The target was a Rieske domain-containing protein from Flavobacteriaceae.

Target sequence: MKKLALLFLSLLFTASCSKNDVNNKNPFLPNYSFDTGDLINTALPLYSTLNNAGSHFTIGNNYGINGVVIYYSGTNYSAFELSDPNHTLQTCSILSIQGVVATCSCDDGNSYDILVGLPREGTTGQYTLKPYFVEVIENNQFGKIIRIYNN

Starting minibinder sequence: SNMTREEIEAFVEGFVQNKIQIMQRNPEMAAYFWTLMKYNYKKDDEIGDLVYERMKKELPKIKDPKFKELLRKFVEELGKFIEEYKKRKAQQ

In silico complex, binder last:
């Protein structure tokens, strides 16, 4: 009984902790190391919308290849690269955000949710949005410090 | 919504340093970032001029001679584009 439960739990953890989801296997998007450190502080007016469930914020083209969107589900933060992962980079590859949808401007029908980065119906190609690591490094009565990084 | 001079300079610094860092690790990205900077220049040539001047300021700081030469050519080609863009705009 316990062996089957441990095996099932182990399978759940491996599915939840896939290192290959944040790696260098995308042929169109290079990896490089960056770290926002303590930049994103939700106690500050600029970032305070990230205290609200369902909110998102885009850190500009100072991080990531073409920028990074952060989404708050109400329980966790997700961060994604603002480049279409499904073709060679062009200036139209920069994803525009409307609501919770990231859309490629190359007239290719490619779009992605920013909740988990999955391609939406009509998207050509197999890749999801490139995720970045997110860590909440402080959480207090005034707000949170959200660290976004890539190895 | 209107950025101060200090905020614009901080954005330009961060943008340039980010793209240089990416190109240093991934030289093949130079073609894309050169195309991107030309595209952005056409949308806002005032910010674009600051980006170009900052790229020139960062170039002598590069220690790796191979990457320094790549970046020198990048900056040279961007400068040629800006010169031609301004000539064409002045004729319209």
């Amino acid at each position: 009984m316990k062996k089957l439960a441990l095996l099932f739990l182990s399978l759940l953890f491996t599915a939840s902790c896939s290192k290959n989801d944040v790696n260098n296997k995308n042929p169109f998007l290079p990896n490089y190391s960056f770290d926002t450190g303590d930049l994103i502080n939700t106690a500050l007016p600029l970032y305070s919308t990230l205290n609200n469930a369902g909110s998102h914020f885009t850190i500009g083209n100072n991080y990531g290849i073409n920028g990074v969107v952060i989404y708050y589900s109400g329980t966790n933060y997700s961060a994604f690269e603002l480049s279409d992962p499904n073709h060679t980079l062009q200036t139209c590859s920069i994803l525009s955000i409307q609501g919770v949808v990231a859309t490629c401007s190359c007239d290719d029908g490619n779009s992605y949710d920013i909740l988990v980065g999955l391609p939406r119906e009509g998207t050509t190609g197999q890749y999801t949005l490139k995720p970045y690591f997110v860590e909440v490094i402080e959480n207090n009565q005034f707000g949170k410090i959200i660290r976004i990084y890539n190895n | 919504s209107n950025m101060t001079r200090e905020e614009i300079e901080a954005f330009v610094e961060g943008f340039v340093q980010n793209k240089i860092q990416i190109m240093q690790r991934n030289p093949e990205m130079a073609a894309y970032f050169w195309t991107l900077m030309k595209y952005n220049y056409k949308k806002d040539d005032e910010i674009g001029d600051l980006v170009y001047e900052r790229m020139k300021k960062e170039l002598p700081k590069i220690k790796d001679p191979k990457f320094k030469e790549l970046l020198r050519k990048f900056v040279e080609e961007l400068g040629k584009f800006i010169e031609e863009y301004k000539k064409r705009k002045a004729q319209q």

All structures and effects on binding were computed, and none was measured experimentally.

The first mutant changed binder Asn18 to Glu and Arg25 to His. On this prediction, the pair would make binding much weaker. In the starting design, these helix 1 residues hydrogen-bonded to target Tyr32 and Ser33, respectively, and Asn18 also rested against target Asn62. The mutant could not be placed reliably on the target, and the two effects could not be separated.

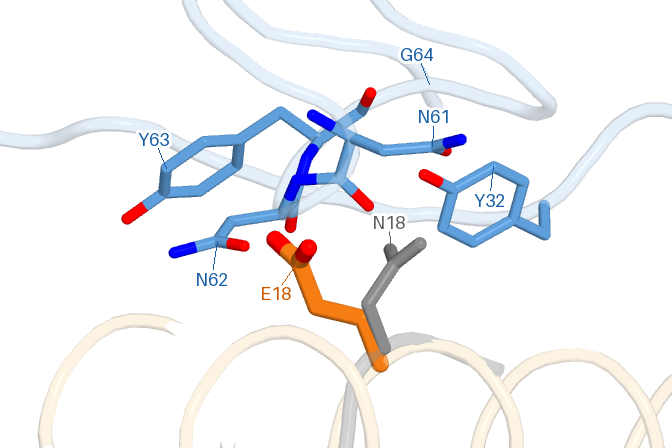
Asn18 to Glu, overlaid on the earlier pose, with the old side chain gray, the new one orange and target residues, including Tyr32 and Asn62, blue. The close-ups each come from a single predicted structure, whose polar contacts are dashed; the text counts only contacts that most of the models share.

Changing binder Arg25 to Gln alone gave a mutant expected to bind more tightly than the current lead, still the starting design. Arginine had hydrogen-bonded to target Ser33, whereas glutamine bonded to that residue's backbone and lay against target Tyr32, suggesting that the shorter side chain fitted this loop better. The binder's own Tyr32 also gained a bond to the target Gln90 backbone and lost its packing against target Asn66. The mutation was kept.

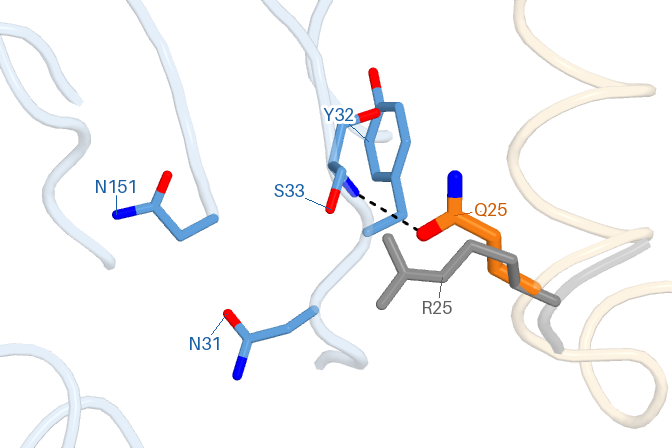
Arg25 to Gln beside target Asn31, Tyr32 and Ser33.

Mutating binder Tyr32 to Ser presumably made the design far inferior to the current lead in predicted binding. From helix 2, the tyrosine had packed against target Leu89 and Gln90 and hydrogen-bonded to target Asn66 and the Gln90 backbone. No dependable complex emerged with serine, whose hydroxyl probably sat too close to the helix to replace these contacts.

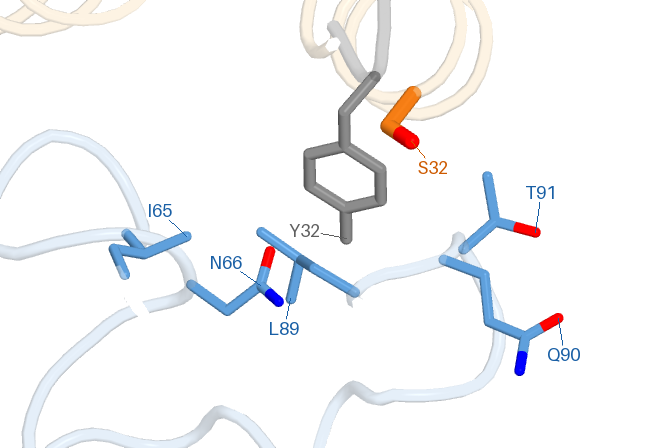
Binder Tyr32 to Ser near target Asn66, Leu89 and Gln90.

Binder Asn18 to Glu was next tried alone and, on this prediction, would make binding much weaker. In the current lead, Asn18 hydrogen-bonded to target Tyr32 and the backbone of target Asn62 and Gly64. Glutamate, being longer, charged and without an amide donor, probably could not sustain that network, and the binding mode became uncertain.

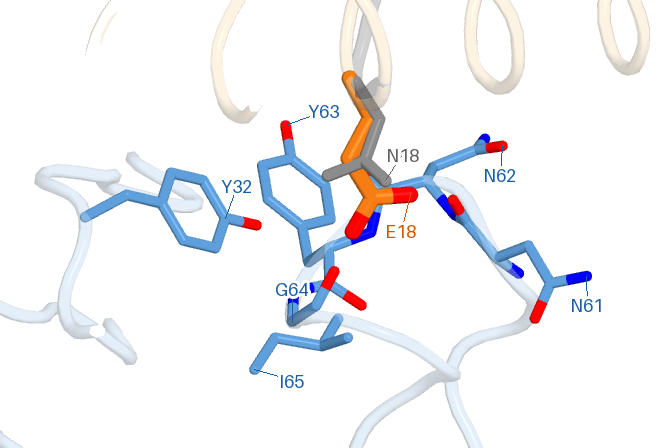
Asn18 to Glu, overlaid on the earlier pose, near target Tyr32, Asn62 and Gly64.

The binder Gly14 to His mutant was expected to bind less tightly than the current lead. This helix 1 glycine had only grazed target Asn61 and Asn62, and histidine packed against the latter. Although some contacts formed elsewhere, binder Asn18 and Tyr32 lost their bonds to the backbone of target Gly64 and Gln90, respectively, and binder Phe33 stopped packing against target Ile65. The added bulk may have shifted the binder.

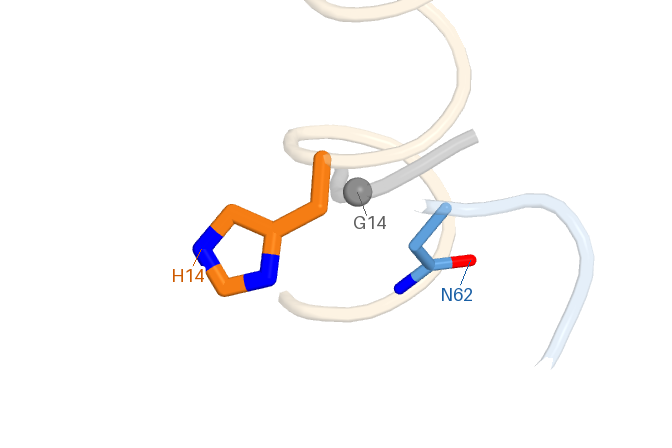
Gly14 to His beside target Asn62.

In modelled binding, changing binder Gln21 to Phe presumably left the design far inferior to the current lead. The glutamine, in helix 1, had lain against target Tyr32 and hydrogen-bonded to the target Ser33 backbone. Phenylalanine touched both residues but could not form that bond, a loss that apparently outweighed new bonds from elsewhere in the helix to target Asn61 and Asn62.

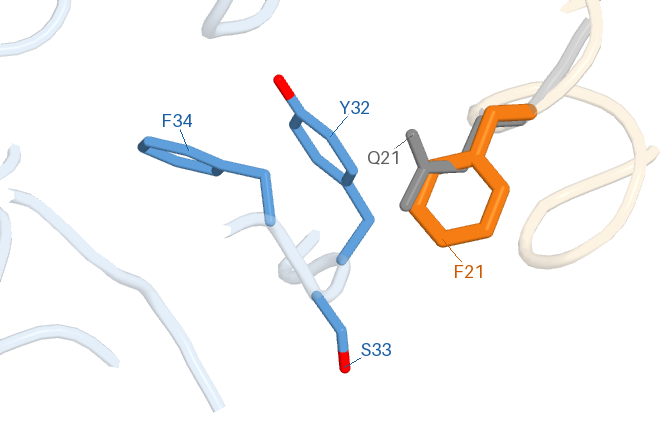
Gln21 to Phe beside target Tyr32, Ser33 and Phe34.

Binder Phe15 to Asn and Lys19 to Thr came together, and the prediction was for much weaker binding. In helix 1, Phe15 had covered target Asn61, and Lys19 had hydrogen-bonded to the target Ile65 backbone. The mutant had no well-defined position on the target. Losing the ring, the reach of the lysine or both could have been responsible.

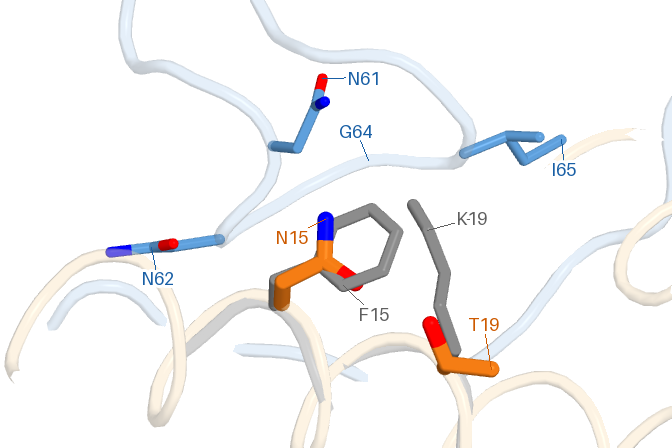
Phe15 to Asn and Lys19 to Thr, overlaid on the earlier pose, near target Asn61, Asn62 and Ile65.

The binder Tyr32 to Gln mutant was predicted to bind far less tightly than the current lead, and no reliable complex was obtained. Glutamine offered hydrogen-bonding groups, but probably could not reproduce the way tyrosine lay across target Leu89 and Gln90 while reaching target Asn66.

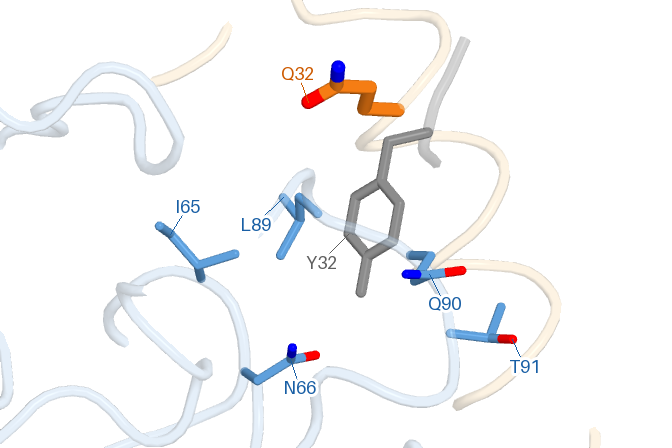
Binder Tyr32 to Gln near target Asn66, Leu89 and Gln90.

Changing binder Asn18 to Asp presumably made the design much poorer than the current lead in computed binding. Although aspartate closely matched asparagine in size, the mutant could not be positioned with confidence. Together with the glutamate result, this suggested that the backbone around target Asn62 and Gly64 required a hydrogen-bond donor, disfavored negative charge, or both.

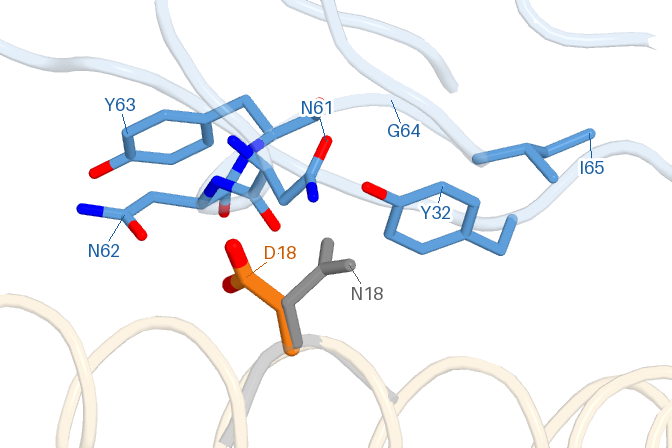
Asn18 to Asp, overlaid on the earlier pose, near target Tyr32, Asn62 and Gly64.

Binder Gln25 to Glu was combined with Thr35 to Pro, and on this prediction the pair would make binding stronger. Glu25 retained the contact with target Tyr32 and the bond to the target Ser33 backbone, and added packing against Ser33. In helix 2, residue 35 made only marginal contact with target Thr91 before and after, while binder Phe33 lost its packing against target Ile65. Neither mutation could be credited alone, and both were carried forward.

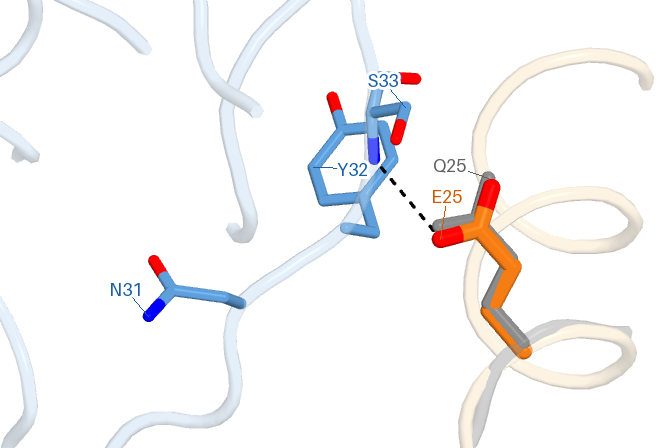
Gln25 to Glu beside target Asn31, Tyr32 and Ser33.

The binder Tyr32 to Leu mutant was expected to bind much less tightly than the current lead. Its placement was unresolved. Leucine preserved hydrophobic character but lacked both the flat ring and any group able to bond to target Asn66 or the target Gln90 backbone, so hydrophobicity alone appeared insufficient.

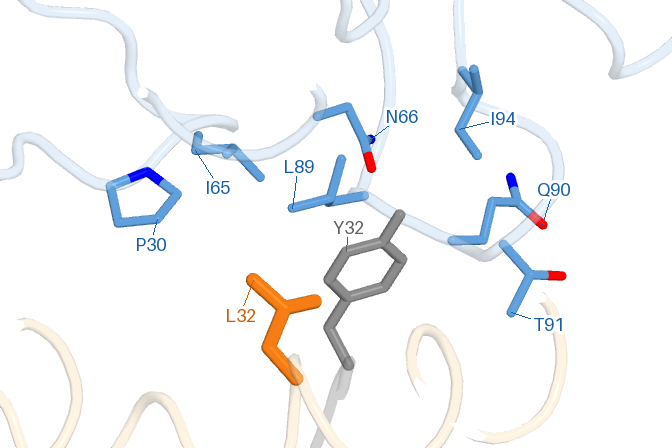
Binder Tyr32 to Leu near target Asn66, Leu89 and Gln90.

In predicted binding, binder Ala10 to Met with Tyr32 to Gly presumably left the design far inferior to the current lead. Ala10, in helix 1, had scarcely reached target Asn61 and Asn62, whereas glycine removed a side chain engaging target Asn66, Leu89 and Gln90. No convincing complex resulted. Earlier mutants implicated the missing tyrosine, although the effect of Met10 was not isolated.

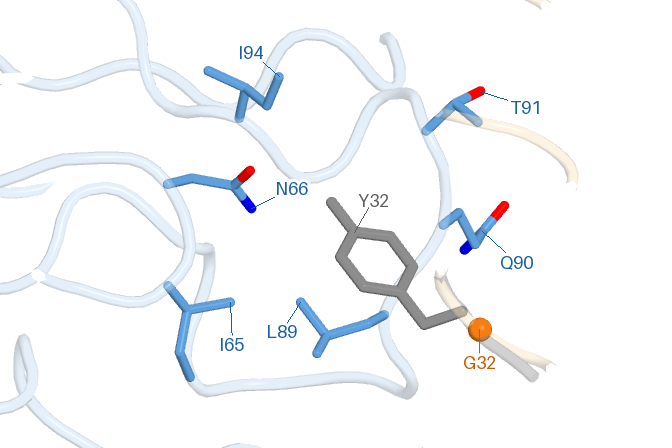
Binder Tyr32 to Gly, overlaid on the earlier pose, near target Asn66, Leu89 and Gln90.

Binder Phe11 to Tyr, in helix 1, was predicted to make binding stronger. Phe11 had packed against target Asn61 and bonded to it through its own backbone, yet Tyr11 only brushed target Asn61 and Asn62. Binder Lys19 gained a hydrogen bond to target Asn61, which may have helped, but the contacts of residue 11 did not explain the result. This mutant became the current lead.

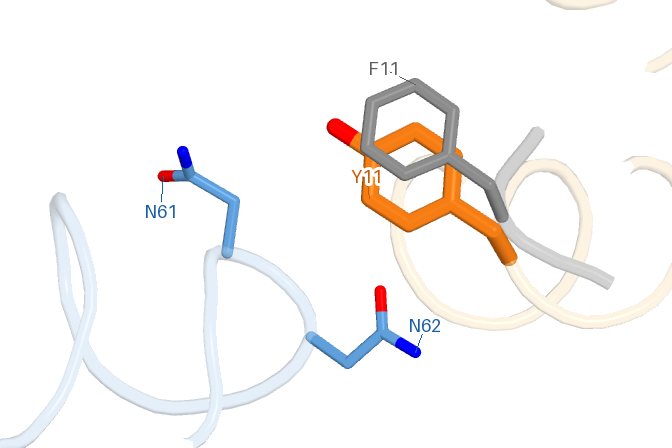
Phe11 to Tyr beside target Asn61 and Asn62.

The binder Asn26 to His mutant was expected to bind far less tightly than the current lead. In the loop between helices 1 and 2, histidine kept asparagine's contact with target Pro30 and its bond to the target Asn31 backbone, and added packing against Asn31. Binder Asn18 and Gln21 gained bonds to the target backbone, but binder Asn18, Lys19 and Glu25 lost contacts with target Tyr32, Asn61 and Ser33, respectively. These mixed changes did not readily account for so large an effect.

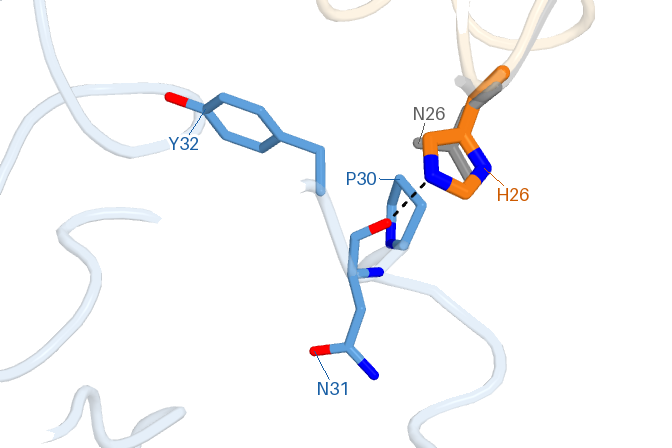
Asn26 to His beside target Pro30, Asn31 and Tyr32.

Binder Glu25 to Leu with Asn26 to Met presumably put the design far below the current lead in modelled binding. The original residues had hydrogen-bonded to the backbone of target Ser33 and Asn31, respectively. The mutant lacked a trustworthy binding mode, perhaps because two hydrophobic side chains were poor partners for these polar groups.

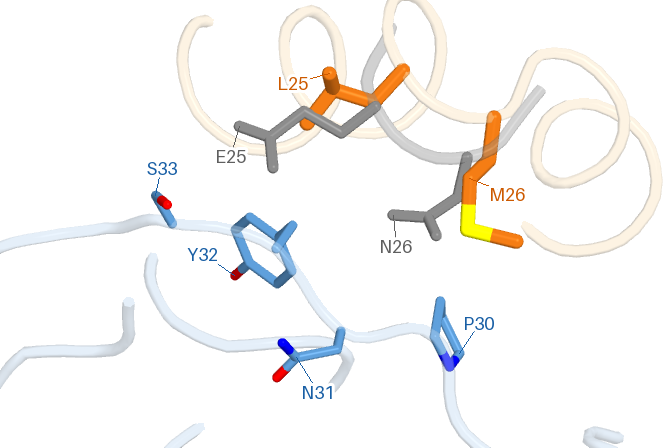
Glu25 to Leu and Asn26 to Met near target Pro30, Asn31, Tyr32 and Ser33.

Binder Glu25 to Gln was paired with Tyr32 to Phe, which together, on this prediction, would make binding much weaker. The complex could not be modelled with confidence. Because Gln25 had served in an earlier lead, the likelier cause was removal of the tyrosine hydroxyl, and with it the capacity to bond to target Asn66 and Gln90.

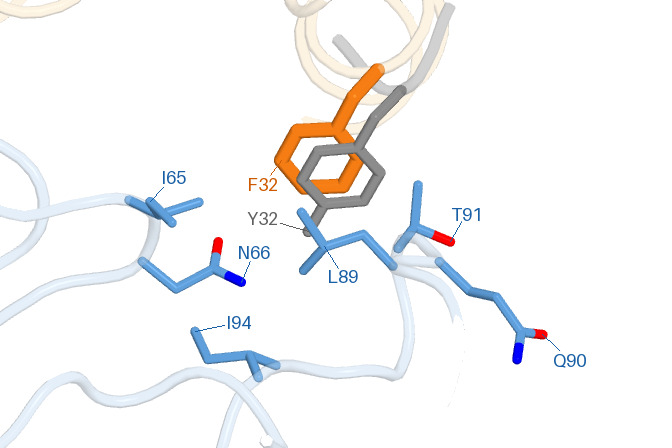
Binder Tyr32 to Phe near target Asn66, Leu89 and Gln90.

The mutant combining binder Tyr32 to Phe and Phe33 to Tyr was expected to bind far less tightly than the current lead. Phe32 packed against target Asn66, Leu89 and Gln90 without either hydrogen bond. Tyr33 bonded to the backbone of target Ile65, which Phe33 had hardly contacted, while binder Glu25 and Leu36 lost packing against target Ser33 and Thr91, respectively. A hydroxyl on the neighboring ring apparently could not substitute for the original.

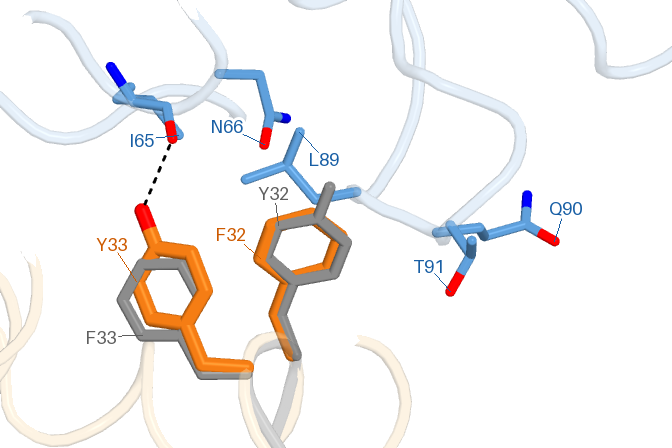
Binder Tyr32 to Phe and Phe33 to Tyr near target Ile65, Asn66 and Gln90, with the old binder overlaid on the new pose.

The best design overall carried Phe11 to Tyr, Arg25 to Glu and Thr35 to Pro, and was predicted to bind far more strongly than the starting design, through a confidently modelled interface.

Final sequence: SNMTREEIEAYVEGFVQNKIQIMQENPEMAAYFWPLMKYNYKKDDEIGDLVYERMKKELPKIKDPKFKELLRKFVEELGKFIEEYKKRKAQQ

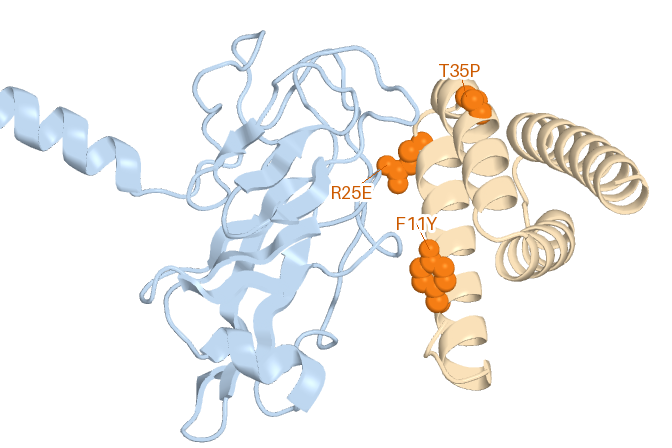
The final complex, with the target pale blue, the binder pale orange and side chains differing from the start as orange spheres.

Overall, the predictions favored a binder that met the target's loops with closely fitted polar side chains, often bonded to their backbone. Binder position 18 called for a neutral amide facing target Tyr32 and the Asn61 to Gly64 segment. Binder position 32 called for tyrosine, apparently for both its ring against target Leu89 and Gln90 and its hydroxyl. Along target Pro30 to Ser33, the preferred binder residues were Gln21, Asn26 and Glu or Gln at position 25.

Binder Phe15 and Lys19 engaged target Asn61, Asn62 and Ile65, while binder Ile22, Met29, Leu36 and Tyr39, which were never varied, supplied packing against target Tyr32, Pro30, Leu89 and Thr91. Binder Tyr11 and Pro35 lay at the margins. The predictions argued against acidic residues at binder position 18, bulky rings at positions 14, 21 and 26, shortening residues 15 and 19 together, a hydrophobic pair at 25 and 26, and every tested replacement of binder Tyr32.